Student: The site includes an arginine on a loop near the end of the target, a bacterial RelE/ParE family toxin.

The target is: MPSKKVGLHEAAFAEAQAAYDWYATRNPAAAAAFIDELDHAIEQIGMFPDTGPSHLSGTRRYVMRRFPFTVIYRERERTIEIVAVAHARRRPGYWKERLKH

The starting minibinder is: MSEEERIKKMKEEGIEKLDKLLEKYDNEKYVEIFEKLKEAVKEVEDEDDVDDLLDEFEETMIEIFDDPELFLLQRLLQEVYRSMTIQYYELR

Co-folded model of the target and the binder:
């Protein structure tokens, strides 16, 4: 299966880092599992970008199973961009201005 | 939708989901946690209570995270948490 390269918007990377840091001070096993599930999500998105449910503004989503986060992504010409690693308490679509790049 | 309406919908969703889980599972630890969280949902009245409730769910899911006997429980609580946050935050 051909896969596309996956890149993270700088704000999405910051969100992932912040989430990791939050778990690391509370349960190191949860922090490690968060990174593992995020890596798995990125891999699945790269391999099967069209399978994620449609979401706002032409994006798609990958819902993490053990953590209250959703990976928001969009397909670009040759790549896939992760626009957000969105916590469930954030307002829907708060990341929309990131699409202007 | 008003804050009061969002709280009401979130509470109805949480209670409905937990009641269905209580009908399906009879493991003593599962039932103990479902009933404890159901009572916490019932007591929510305002926005600060919503934050406290969701913090309690997250703390519970973190506490049991690496217990292999509770792996399924952790995922079930995540589903309830997600369904409640959809009602409260996505209906703004």
């Amino acid at each position: 299966m051909p896969s596309k390269k996956v890149g993270l918007h700088e704000a999405a990377f910051a969100e992932a880092q912040a989430a990791y840091d939050w778990y690391a001070t509370r349960n190191p096993a949860a922090a490690a599992a968060f990174i593992d599930e995020l890596d798995h999500a990125i891999e699945q998105i790269g391999m099967f970008p069209d399978t994620g449910p449609s979401h706002l503004s032409g994006t798609r989503r990958y819902v993490m199973r053990r953590f209250p986060f959703t990976v928001i992504y969009r397909e670009r010409e040759r790549t896939i961009e992760i626009v957000a690693v969105a916590h469930a308490r954030r307002r829907p679509g708060y990341w929309k201005e990131r699409l202007k790049h | 939708m008003s804050e009061e309406e969002r709280i009401k919908k979130m509470k109805e969703e949480g209670i409905e989901k937990l009641d269905k889980l209580l009908e399906k599972y009879d493991n003593e630890k599962y039932v103990e946690i479902f009933e404890k969280l159901k009572e916490a949902v019932k007591e929510v009245e305002d926005e600060d209570d919503v934050d406290d409730l969701l913090d309690e769910f997250e703390e519970t899911m973190i506490e049991i995270f690496d217990d292999p006997e509770l792996f399924l429980l952790q995922r079930l609580l995540q589903e309830v948490y997600r369904s409640m946050t959809i009602q409260y935050y996505e209906l703004r």

Tutor: That is the target's Arg89, which meets the binder's third and fourth helices. All structures and shifts in binding here are computed, with none confirmed by measurement.

Student: What happens with M61K and P68L?

Tutor: Neither the binder's Met61, in helix 3, nor its loop residue Pro68 steadily touches the target. The pair is predicted to diminish binding greatly, leaving no reliable pose. Contacts don't explain this; the binder's own fold may suffer.

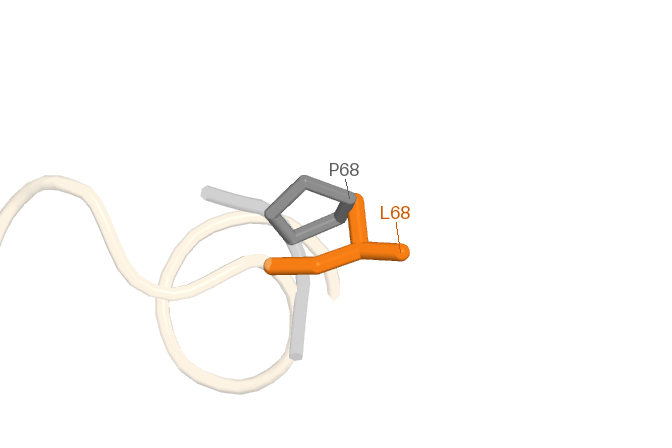
P68L is overlaid on the earlier pose with no target residue nearby; close-ups show old side chains gray, new ones orange and target residues blue. Each close-up shows one of several predicted models, with close polar atoms joined by dashes; the text follows the consensus of the predictions, so the two can differ.

Student: And F65Y, D66G, Q78M and T85V together?

Tutor: The binder's Phe65 lies against the target's Ala29, Ala30, Ala33, Arg66 and Phe67, and Asp66 touches Ala29. In helix 4, Gln78 hydrogen-bonds to the target's Arg66 backbone, and Thr85 touches Ala88. The modelled interface deteriorates. Tyr65 loses Arg66 and Phe67, Gly66 loses contact, and Met78 cannot make that hydrogen bond, while Val85 keeps Ala88. Any of those losses could contribute.

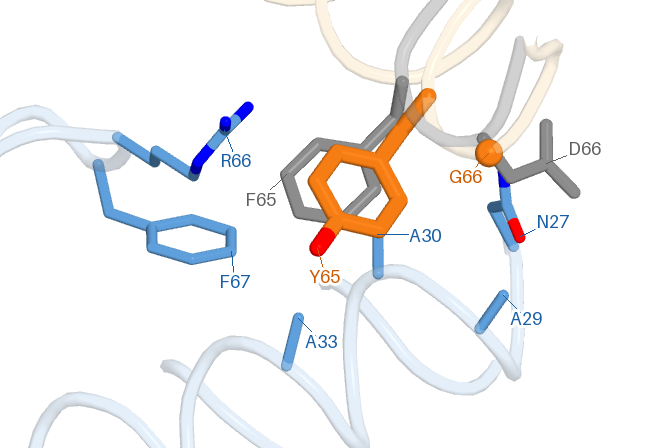
F65Y and D66G appear with the target's Asn27, Ala29, Ala30, Ala33, Arg66 and Phe67.

Student: How about Y81E?

Tutor: The binder's Tyr81, in helix 4, rests against the target's Pro68. This candidate is predicted to bind far more weakly. Glutamate only grazes the proline, which probably favors a broad ring over a charge.

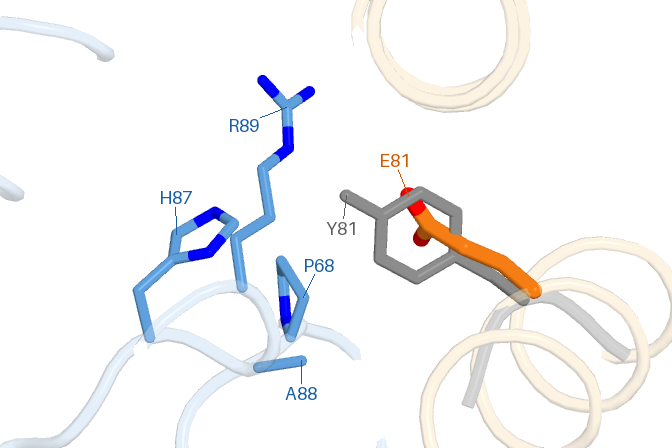
Y81E is shown with the target's Pro68, His87, Ala88 and Arg89.

Student: What does T85I do?

Tutor: The binder's Thr85 touches the target's Ala88, and the change is expected to reduce affinity. Isoleucine reaches Arg89 as well, so lost contact isn't the explanation; it may be too bulky.

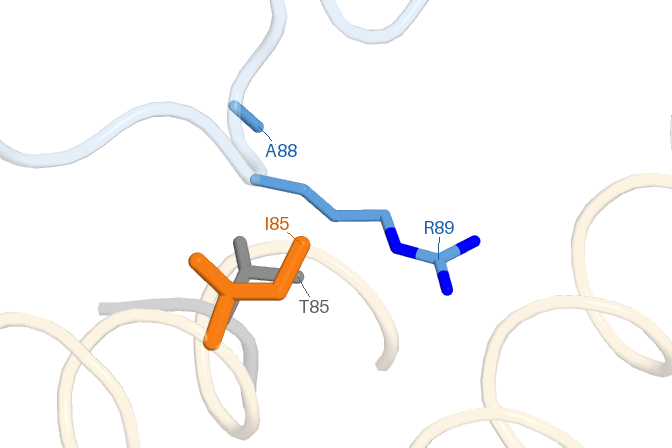
T85I sits beside the target's Ala88 and Arg89.

Student: And D55Y?

Tutor: The binder's Asp55, in helix 3, forms a salt bridge with the target's Arg89. Tyrosine is predicted to diminish binding sharply, and no dependable pose emerges. The arginine probably needs that negative charge.

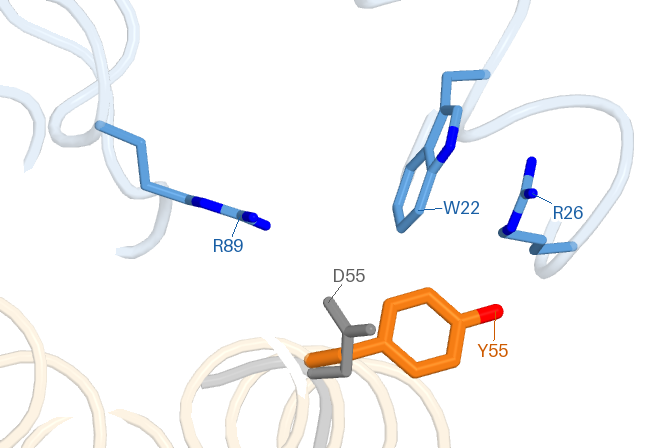
D55Y is drawn with the target's Trp22, Arg26 and Arg89.

Student: What about L54I, D55N, D66L and Y89F?

Tutor: The binder's Leu54, Asp55 and Tyr89 all meet the target's Arg89, while Asp66 touches Ala29. The modelled interface deteriorates severely, with no trustworthy placement. Losing Asp55's charge is again a suspect, though the changes can't be separated.

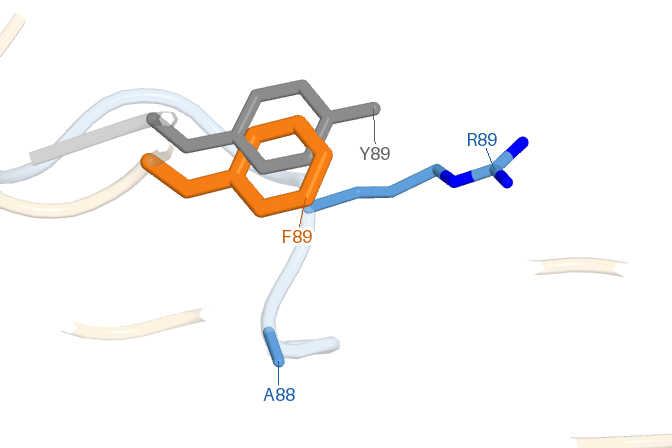
The binder's Y89F appears near the target's Ala88 and Arg89.

Student: How do I62V and F71E fare?

Tutor: The binder's Ile62, in helix 3, contacts the target's Trp22, Tyr23 and Arg26, with a backbone hydrogen bond to Asn27. Phe71, in helix 4, leans on Arg66. The pair is expected to enhance affinity and becomes the current lead. Val62 keeps those contacts, Glu71 only brushes Arg66, and the binder's Arg75 no longer sits near the like-charged Arg65. Easing repulsion may help, but neither change is isolated.

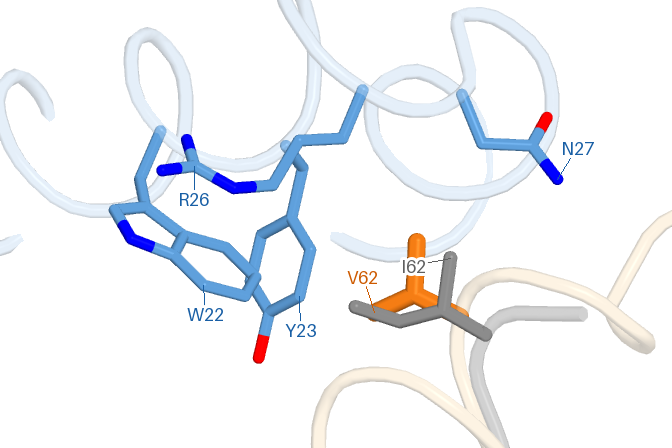
I62V faces the target's Trp22, Tyr23, Arg26 and Asn27.

Student: And Q78N on that lead?

Tutor: The binder's Gln78 hydrogen-bonds to the target's Arg66 backbone and touches Phe67 and Pro68. The candidate is predicted to bind more tightly, so the change is carried forward. Asparagine hydrogen-bonds to the backbone of Met64, Arg65 and Phe67. Its shorter amide seems to fit this loop better, even though the binder's Glu58 loses its salt bridge to Arg89.

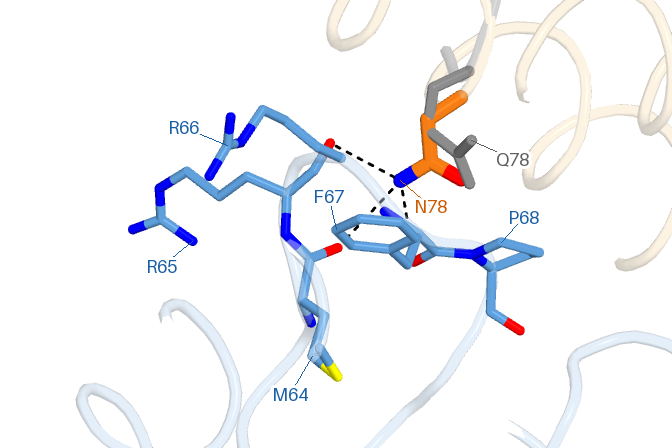
Q78N is shown against the target's loop from Met64 to Pro68.

Student: What does R75E do?

Tutor: The binder's Arg75 now lies against the target's Arg66, positive beside positive. Predicted binding is essentially unchanged, and the current lead stays. Glu75 forms a salt bridge with Arg65, but the binder's Glu71 loses its contact with Arg66, perhaps cancelling the gain.

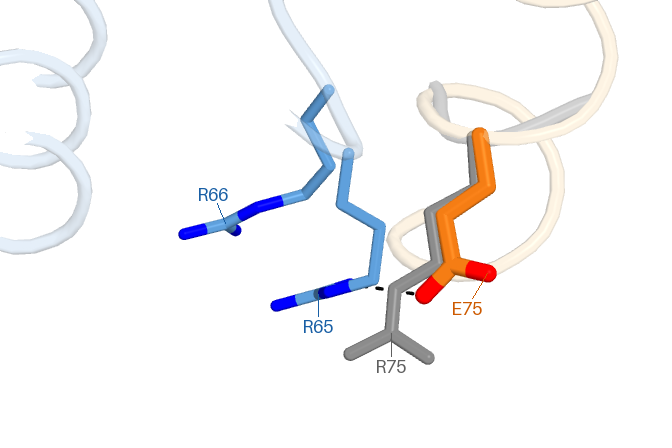
R75E appears with the target's Arg65 and Arg66.

Student: How about I64L, Q74I, T85V and Y88F?

Tutor: The binder's Ile64 and Tyr88 have no steady target contact; Gln74 touches the target's Arg66, and Thr85 its Ala88. The modelled interface improves, making this the current lead. Leu64 and Phe88 stay out of contact, Ile74 keeps Arg66, and Val85 adds Arg89. The binder's Glu58 regains its salt bridge, and Arg82 hydrogen-bonds to the target's Phe67 backbone. Valine may fit where isoleucine was too large, but it also appeared in a losing combination, so the credit stays with the group.

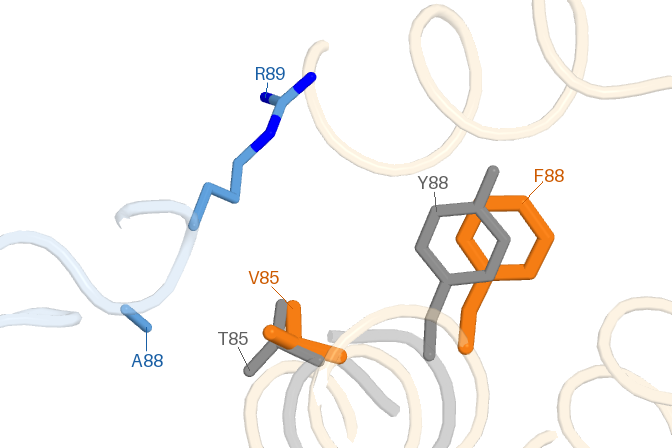
The binder's T85V and Y88F are drawn with the target's Ala88 and Arg89.

Student: And D51E?

Tutor: The binder's Asp51, in helix 3, forms a salt bridge with the target's Arg89. Expected affinity holds level, so the change isn't kept. Glutamate preserves the bridge, suggesting either length serves.

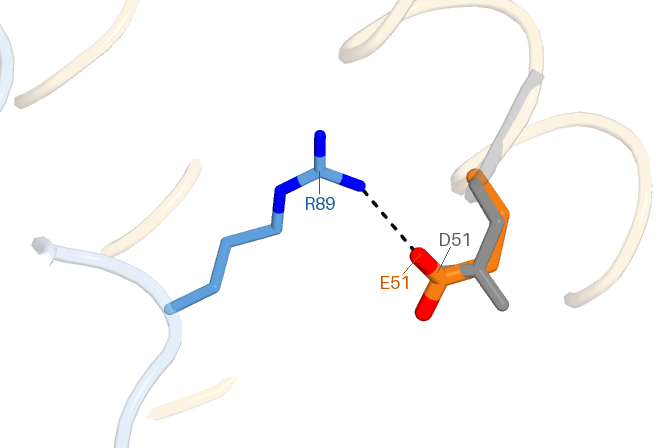
D51E sits beside the target's Arg89.

Student: What about E59D with D66G?

Tutor: The binder's Glu59 pairs with the target's Arg26, and Asp66 now hydrogen-bonds to Asn27. The modelled interface is about as good as before, and the lead stands. Both interactions vanish, but the binder's Phe65 gains a backbone hydrogen bond to Asn27 and Glu71 a salt bridge to Arg66, which may compensate.

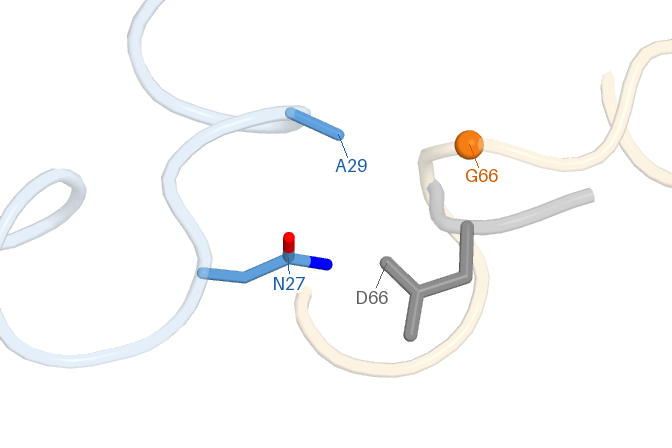
D66G is shown with the target's Asn27 and Ala29.

Student: And E59M with D66N?

Tutor: Starting from those same links to Arg26 and Asn27, predicted binding hardly moves, and neither change is kept. Met59 lies along the target's Trp22 and Arg26, while Asn66 just skims Asn27 and Ala29. These acids seem replaceable.

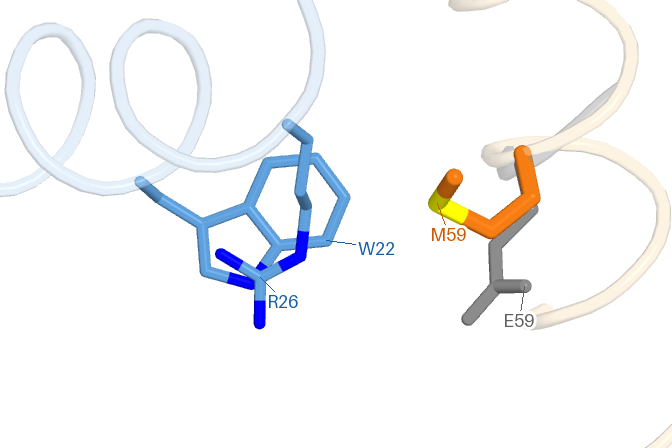
E59M appears with the target's Trp22 and Arg26.

Student: How does I74V fare?

Tutor: The binder's Ile74 rests on the target's Arg66. Expected affinity is similar, so isoleucine stays. Valine keeps the contact, suggesting the extra carbon adds little.

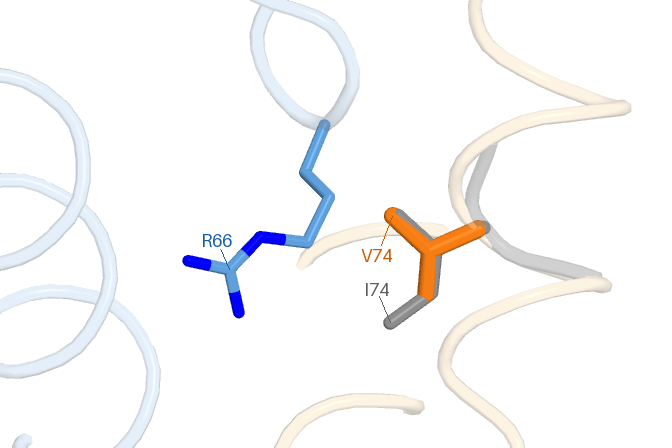
I74V is drawn beside the target's Arg66.

Student: What happens with E58F?

Tutor: The binder's Glu58 touches the target's Pro68, hydrogen-bonds to His87 and pairs with Arg89. This candidate is predicted to bind more weakly. Phenylalanine contacts Trp22, Tyr23 and Pro68, which apparently doesn't repay the lost polar interactions.

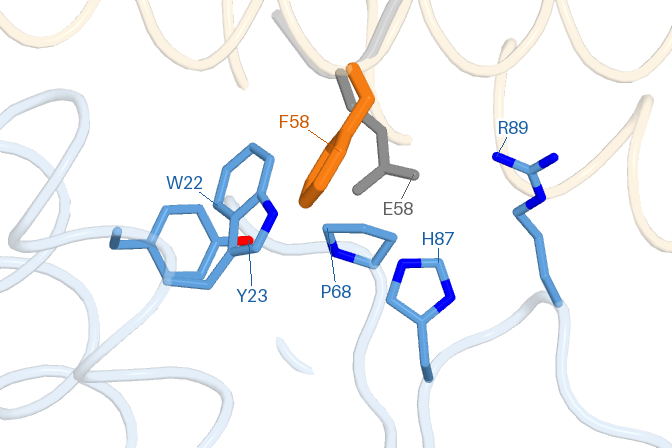
E58F is shown among the target's Trp22, Tyr23, Pro68, His87 and Arg89.

Student: And V62Y, E71W, R75W and E90F?

Tutor: The binder's Val62 meets the target's Trp22 and Tyr23, Glu71 and Arg75 touch Arg66, and Glu90 grazes Pro92. The set is expected to reduce affinity. Tyr62 adds Arg26, Trp71 keeps Arg66, Trp75 holds only Arg65, and Phe90 covers Arg89, Arg91 and Pro92. However, the binder's Asn78 loses its packing against Phe67, and Val85 against Ala88, so the rings may push the binder out of its fit.

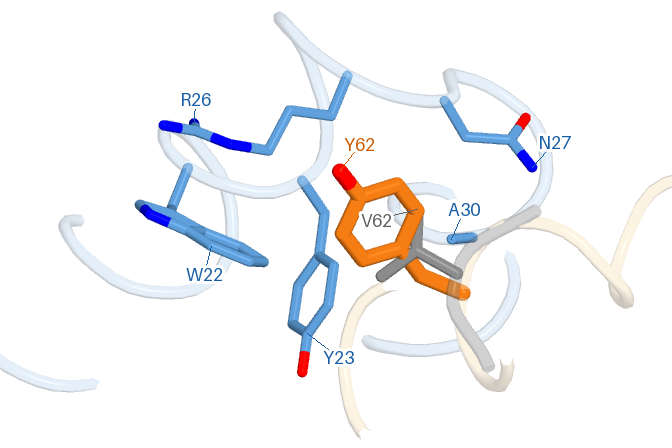
V62Y appears with the target's Trp22, Tyr23, Arg26, Asn27 and Ala30.

Student: Which design is best overall?

Tutor: The current lead, carrying I62V, I64L, F71E, Q74I, Q78N, T85V and Y88F. It is predicted to bind far more tightly than the start, with a confidently modelled interface.

Its sequence is: MSEEERIKKMKEEGIEKLDKLLEKYDNEKYVEIFEKLKEAVKEVEDEDDVDDLLDEFEETMVELFDDPELELLIRLLNEVYRSMVIQFYELR

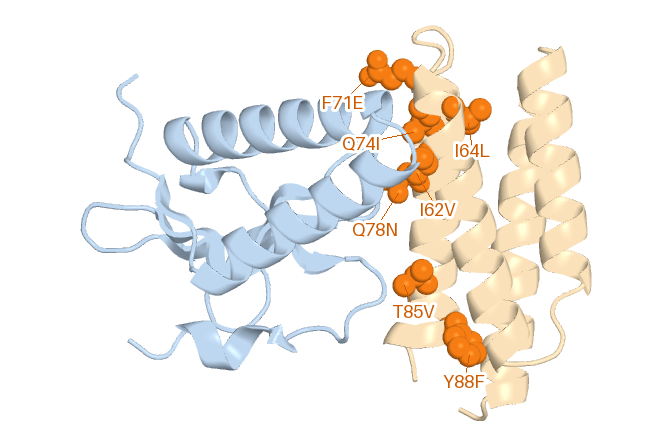
The final complex shows the target pale blue, the binder pale orange and the changed side chains as orange spheres.

Student: So what does this target want from a binder?

Tutor: The predictions favor acids at binder positions 51, 55 and 58 around the target's Arg89, and a short amide at 78 for the backbone of the Met64 to Phe67 loop. The best model also has Arg82 hydrogen-bonding to the target's Phe67, Phe69 and Thr70.

For packing, they favor the binder's Tyr81 over Pro68, Phe65 against the alanine-rich helix, and compact valines at 62 and 85, though those valines arrived with other changes. Binder positions 59, 66, 74 and 75 look more tolerant. The predictions argue against removing the acid at 55, putting glutamate at 81, phenylalanine at 58 or isoleucine at 85, adding several large rings at once, and changing the binder's Met61 and Pro68 together.